Interviewer: The target is a UbiC transcription regulator-associated domain-containing protein from Lactobacillus: MRENDPVYEIIRLRLLNDEPLVIEHTYMPVSQVPALSKRILEGSIYSYLHKKLHIKFGGVFRRIKADLPDKYDRQYLGANESTPILEIEQIVWTNSGVNLEYSRSRNL

The starting binder is a nanobody: EVQLVESGGGVVQPGGSLRLSCAASGFTLSEEAMYWYRQAAGIERELIASIFRSGSTRYADSVKGRFTISRDNSENTMYLQMNSLRAEDTGLYYCVKFSVSNGIVLLADFVWGQGTLVTVSS

This is the structural model for those sequences.
């Protein structure tokens, strides 16, 4: 993100059959993603970007690593100290090269 | 409007038992997944027991076999039966409700009780 640009910080849990499986930390620039509402956050953010904002995506960088649980994983996913965690770090930008998203998802 | 009130904490000797209650108001407890957390001094909150809308349960390894989560839908109350208590079970115990939409929970939407203190000491 740019040095002085405001960003949304979004922390979401994803559940399967009421069990927490993923915690996502997502950062998006306010200037590029106006009017993020609770309703949008509780659904597909990328559907909103594509269908309502008509954003044209340029590319994505992903880094995938195995990790041990951090504080959030233990507190919200129920991981113990040795539970393996899969982290997916992601950067997404528009076709004009403007940063759109930085995120880390932590998966059981 | 939504409230969770824990009770039943107290002082107990190692090997003893306690039953904690979580009285819910402002929502129907049986329609939600419900959770117990605990927090010892200087340590992060630990998820220890879950009861899902289906009625199935899950426990942290640290309490499995000793603690039992249950609910009484007629009283809109959740319980945690704690047996074979150990010194490391000392802490503040919270009940928690998640507000789930489309399989997603926003962290800001957690509803916590005030906690009930459990002290296990000789």
């Amino acid at each position: 993100m740019r040095e002085n640009d405001p960003v949304y910080e979004i922390i979401r849990l994803r559940l399967l059959n009421d069990e927490p499986l993923v915690i996502e930390h997502t950062y998006m620039p306010v200037s590029q993603v106006p009017a993020l509402s609770k309703r949008i956050l509780e659904g597909s953010i990328y559907s909103y970007l594509h269908k309502k904002l008509h954003i044209k995506f340029g590319g994505v960088f992903r880094r995938i690593k195995a990790d041990l649980p951090d504080k959030y994983d233990r507190q919200y996913l129920g991981a113990n100290e040795s539970t393996p965690i899969l982290e997916i770090e992601q950067i997404v930008w528009t076709n004009s090269g403007v940063n759109l998203e930085y995120s880390r998802s932590r998966n059981l | 409007e939504v409230q969770l009130v824990e009770s039943g904490g107290g002082v107990v000797q190692p090997g003893g038992s306690l039953r904690l209650s979580c009285a819910a108001s402002g929502f129907t407890l049986s329609e939600e997944a419900m959770y117990w957390y605990r927090q010892a001094a200087g340590i992060e909150r630990e998820l220890i027991a879950s009861i899902f809308r289906s009625g199935s349960t899950r426990y942290a390894d640290s309490v499995k076999g000793r603690f039992t989560i249950s609910r009484d839908n007629s009283e809109n109350t959740m319980y945690l039966q704690m047996n074979s208590l150990r010194a490391e079970d000392t802490g503040l115990y919270y009940c928690v409700k998640f507000s789930v939409s489309n399989g997603i929970v926003l962290l800001a939407d957690f509803v916590w009780g005030q906690g009930t203190l459990v002290t296990v000491s000789s």

Numbering is sequential along each chain, with no antibody scheme. Where is the site?

Designer: It spans target strands carrying Ile11 to Leu15, Glu19 and Pro20, a loop at Asp18, and helices around Lys38 to Glu42 and Lys71 to Tyr76. Structures and outcomes here are all computational: a prediction, not an assay, decides each verdict.

Interviewer: Each mutant faces the best design so far, the incumbent. Does N102Y, in CDR3, sacrifice binding strength?

Designer: Yes, predicted strength falls, so the start remains the incumbent. Neither design is placed reliably on the target, so contacts can't explain why.

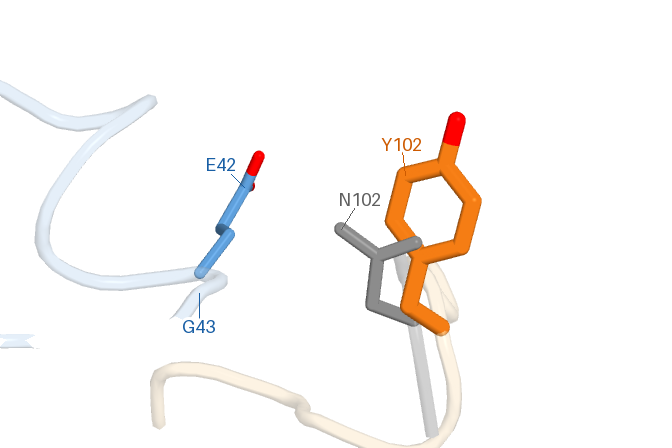
N102Y near target Glu42 and Gly43, with the old side chain gray, the new one orange and target residues blue. Each close-up shows one of several predicted models, with close polar atoms joined by dashes; a bond that most other predictions lack is treated as absent in the text.

Interviewer: Which direction does binding move with F52Y, in CDR2?

Designer: Upward, in the prediction, and the edit is kept. The binder now settles into a definite position, its Tyr52 against target Asp18 and Glu19. The added hydroxyl may suit that polar patch.

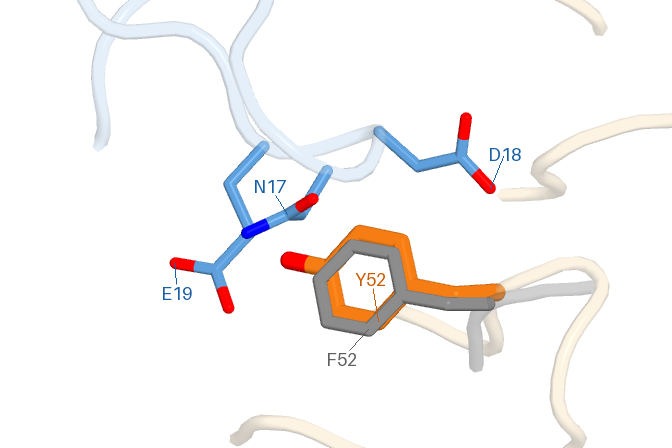
F52Y beside target Asn17, Asp18 and Glu19.

Interviewer: Compare V105R, in CDR3, with the incumbent: which binds more tightly?

Designer: The incumbent is predicted to. Its Val105 forms a backbone-to-backbone hydrogen bond with target Leu13 and rests against Leu13 and Leu15. With arginine, the binder's placement becomes uncertain; a long, charged side chain probably fits poorly by those leucines.

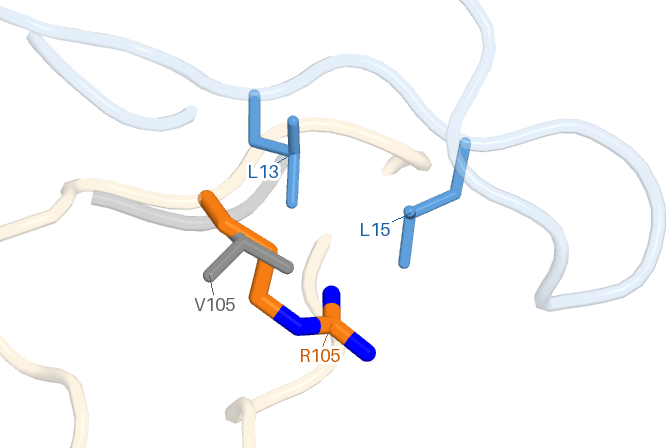
V105R beside target Leu13 and Leu15.

Interviewer: Choose one label for S101R, also in CDR3: beneficial, detrimental or neutral.

Designer: Beneficial, as modelled, so it carries forward. Both side chains touch target Glu42, and binder Tyr52 gains target Pro20. Arginine's charge may complement the glutamate, though no salt bridge appears.

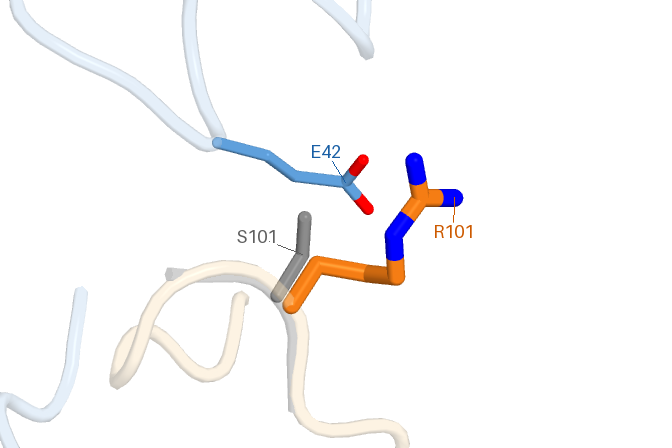
S101R beside target Glu42.

Interviewer: Tell me whether the reversal Y52F affects binding.

Designer: It seems to: predicted binding weakens, so tyrosine stays. Phenylalanine still meets target Asp18 and Glu19 but loses Pro20, suggesting that tyrosine's extra reach helps here.

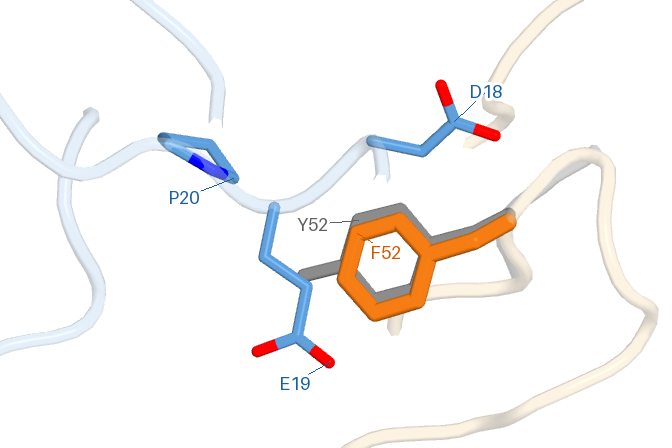
Y52F beside target Asp18, Glu19 and Pro20.

Interviewer: Could R101N cost the binder some grip?

Designer: Yes, the modelled grip loosens. Asparagine keeps the contact with target Glu42 and even adds a hydrogen bond to it. Since neutral serine also trails arginine, positive charge may matter more than that bond.

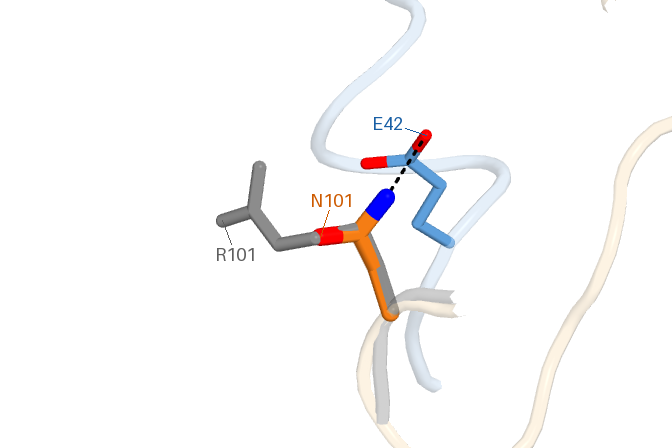
R101N beside target Glu42.

Interviewer: Does D109Q, in CDR3, sacrifice strength?

Designer: Yes, computed strength drops. Binder Asp109 forms a salt bridge with target Lys38 while sitting near the like-charged target Glu42. Glutamine still touches the lysine but removes both charge interactions, so the bridge probably outweighs the repulsion.

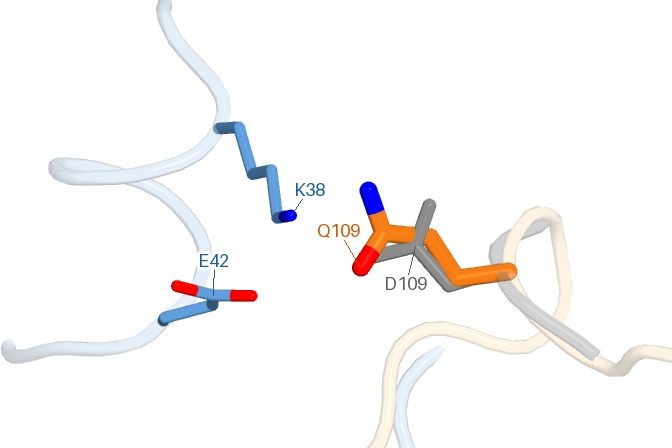
D109Q beside target Lys38 and Glu42.

Interviewer: Which way does binding move with I104M, in the same loop?

Designer: Downward, by prediction. Isoleucine nestles against target Arg12, Glu42 and Gly43, whereas methionine meets Arg12 and Arg14. Binder Tyr52, Val105 and Leu106 also lose their packing with target Pro20, Leu13 and Glu42, respectively. The branched, stiffer isoleucine may seat the loop better.

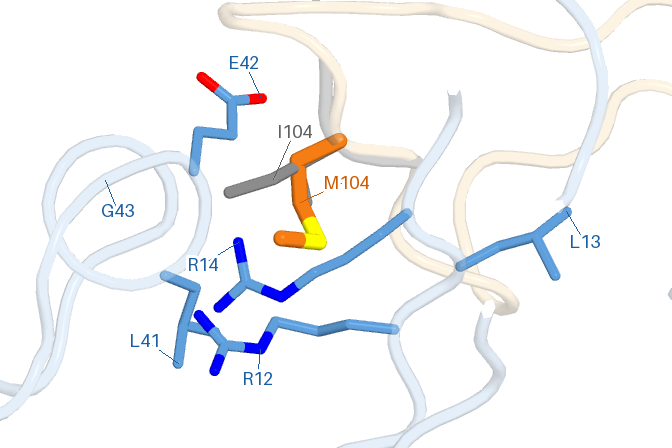
I104M among target Arg12, Arg14, Glu42 and Gly43.

Interviewer: Which binds more tightly, the Y52R mutant or the incumbent?

Designer: Neither; they look equivalent in the prediction, so tyrosine stays. Arginine keeps target Asp18 and forms a salt bridge with Glu19, but loses Pro20. Binder Ala33, Tyr35 and Arg53 gain contacts with target Asp18, while binder Val100 and Val105 lose packing with target Leu15 and Leu13. The gains and losses may cancel.

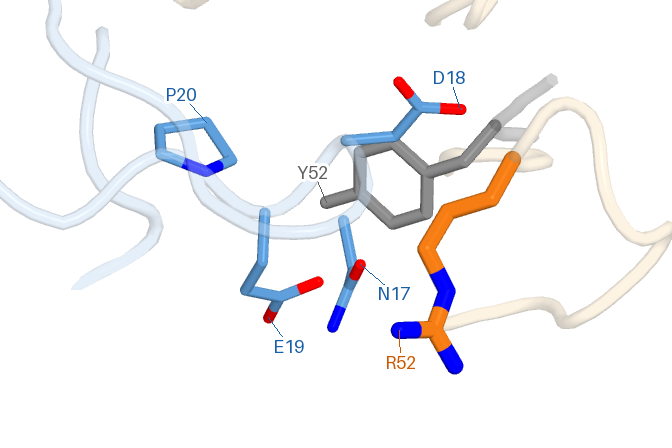
Y52R beside target Asn17 through Pro20.

Interviewer: Is V105A beneficial, detrimental or neutral?

Designer: Beneficial, as computed, making this the incumbent. Alanine keeps the backbone bond to target Leu13 but gives up packing against Leu13 and Leu15, while binder Arg53 gains a backbone hydrogen bond to target Asp18. A smaller side chain may let the binder settle more comfortably.

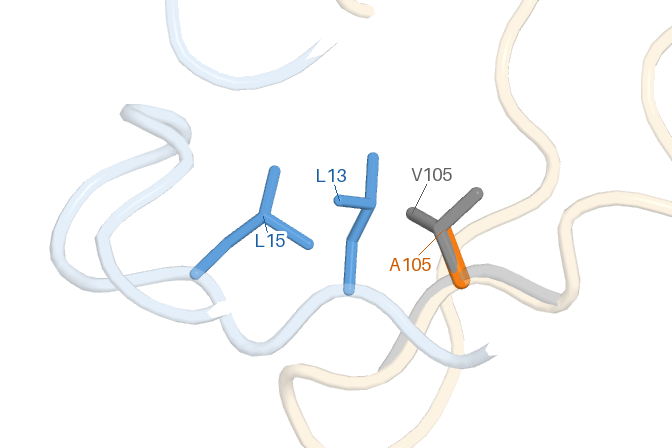
V105A beside target Leu13 and Leu15.

Interviewer: Tell me whether Y52F affects binding in this new background.

Designer: It doesn't appear to in the prediction, and tyrosine is retained. Both rings now touch only target Asp18 and Glu19. With neither reaching target Pro20, tyrosine may have lost its edge.

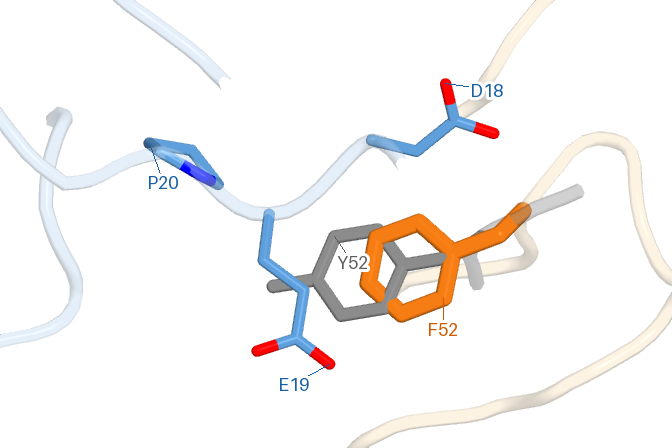
Y52F beside target Asp18, Glu19 and Pro20.

Interviewer: Could Y35H, in CDR1, cost some grip?

Designer: No, the expected grip stays about the same, and the edit isn't adopted. Tyrosine only grazes target Asp18 and Pro20, and histidine makes no lasting contact. Binder Tyr52 loses target Glu19 and binder Arg53 its backbone bond, apparently at little cost.

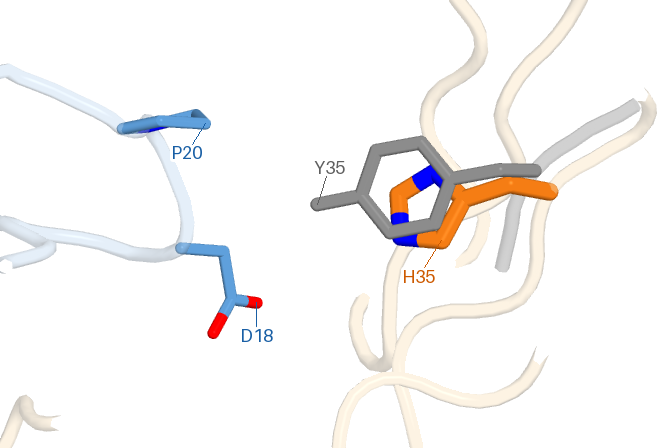
Y35H near target Asp18 and Pro20.

Interviewer: Does A105M sacrifice strength?

Designer: Yes, predicted strength declines. Methionine keeps the backbone bond and adds packing against target Leu13, Leu15 and Pro20. However, binder Phe98 loses target Leu13, and binder Arg53 its backbone bond to target Asp18. Bulk here may displace more useful contacts.

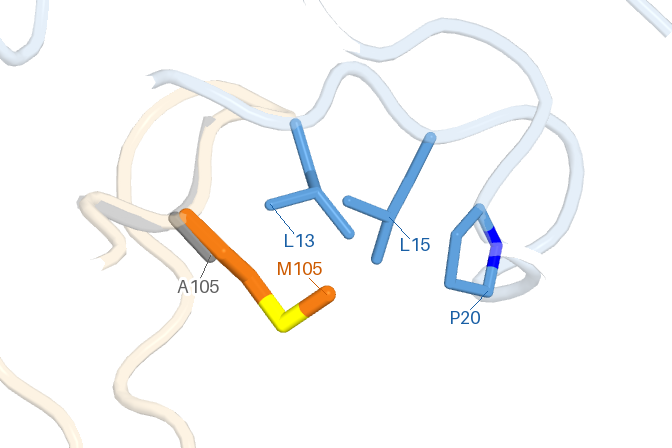
A105M beside target Leu13, Leu15 and Pro20.

Interviewer: Which direction does binding move with F110K, in CDR3?

Designer: Nowhere; the prediction stays roughly flat, and the incumbent stands. Phenylalanine touches target Leu13 and Tyr76, lysine only Tyr76. Other contacts may compensate: binder Phe98 gains target Tyr76, binder Leu107 gains target Leu13, and binder Arg58 hydrogen-bonds to the backbone of target Leu77.

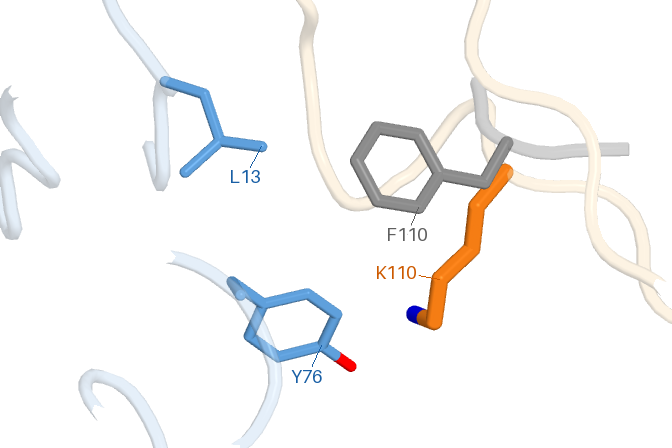
F110K beside target Leu13 and Tyr76.

Interviewer: Compare A33L, in CDR1, with the incumbent: which binds more tightly?

Designer: The mutant, as modelled, and it takes over. Alanine only brushes target Asp18, whereas leucine lies against it, perhaps filling a gap. Binder Glu44 does lose its contact with target Lys71.

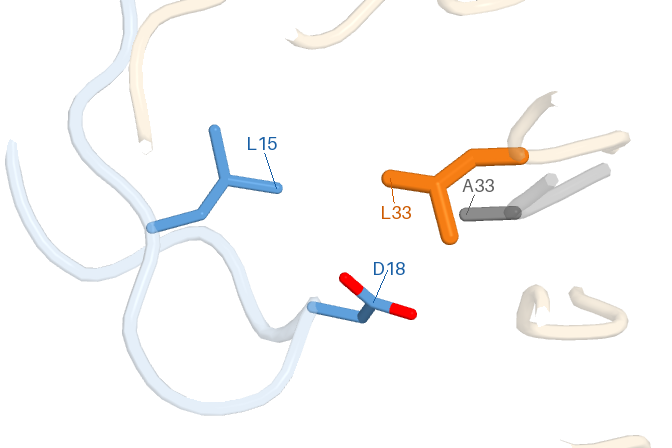
A33L near target Leu15 and Asp18.

Interviewer: Choose a label for F110K on this incumbent: beneficial, detrimental or neutral.

Designer: Beneficial in this prediction, so it is kept. Lysine again holds target Tyr76 and releases Leu13. Binder Leu33 shifts from target Asp18 to Pro20, binder Arg53 loses its backbone bond, and binder Tyr35 now leans on target Tyr76 and hydrogen-bonds to its backbone. Only A33L separates the two backgrounds, so the benefit appears to depend on that leucine.

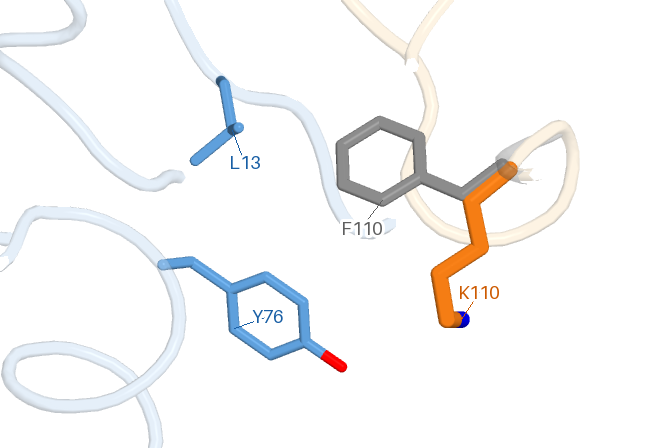
F110K beside target Leu13 and Tyr76.

Interviewer: Tell me whether A105Y affects binding.

Designer: It seems to: predicted binding weakens sharply, so alanine stays. In this background both residues touch target Leu13 and bond to its backbone, but with tyrosine, binder Phe98 loses that leucine and binder Glu44 loses target Lys71. The large ring may wedge the surfaces apart.

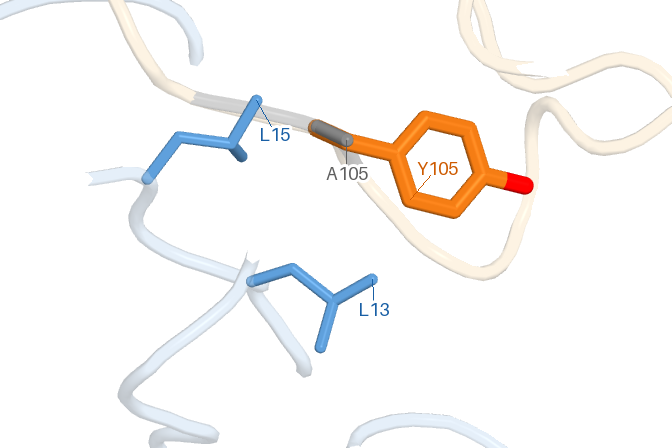
A105Y beside target Leu13 and Leu15.

Interviewer: Which design is best overall?

Designer: The one carrying A33L, F52Y, S101R, V105A and F110K. Its interface is modelled with confidence, and it is predicted to bind far better than the start: EVQLVESGGGVVQPGGSLRLSCAASGFTLSEELMYWYRQAAGIERELIASIYRSGSTRYADSVKGRFTISRDNSENTMYLQMNSLRAEDTGLYYCVKFSVRNGIALLADKVWGQGTLVTVSS

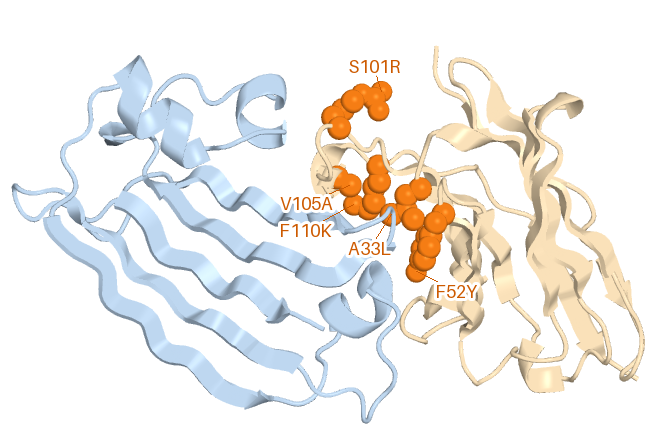
The final complex, with the target pale blue, the binder pale orange and side chains that differ from the start as orange spheres.

Interviewer: What does this target want from a binder?

Designer: The predictions favor a CDR3 that pairs with the target's strand, backbone to backbone: binder Gly103, Ala105 and Leu107 with target Leu15, Leu13 and Ile11. Binder Phe98, Val100 and Leu106 add packing around it. On the flanks, binder Arg53, Arg58 and Glu44 form salt bridges with target Asp18, Glu19 and Arg74, though no edit tests those.

They also favor branched isoleucine at binder position 104, a positive charge at 101 facing target Glu42, and a negative one at 109 facing target Lys38. At binder position 52, tyrosine is the dependable choice, although arginine and phenylalanine each match it in one background. Leucine helps at 33, and lysine at 110 helps once that leucine is present.

The predictions discourage tyrosine at 102, methionine at 104 and neutral replacements at 101 or 109. Above all, they favor keeping 105 small: valine, methionine, arginine and tyrosine all trail alanine, even where they touch more of the target.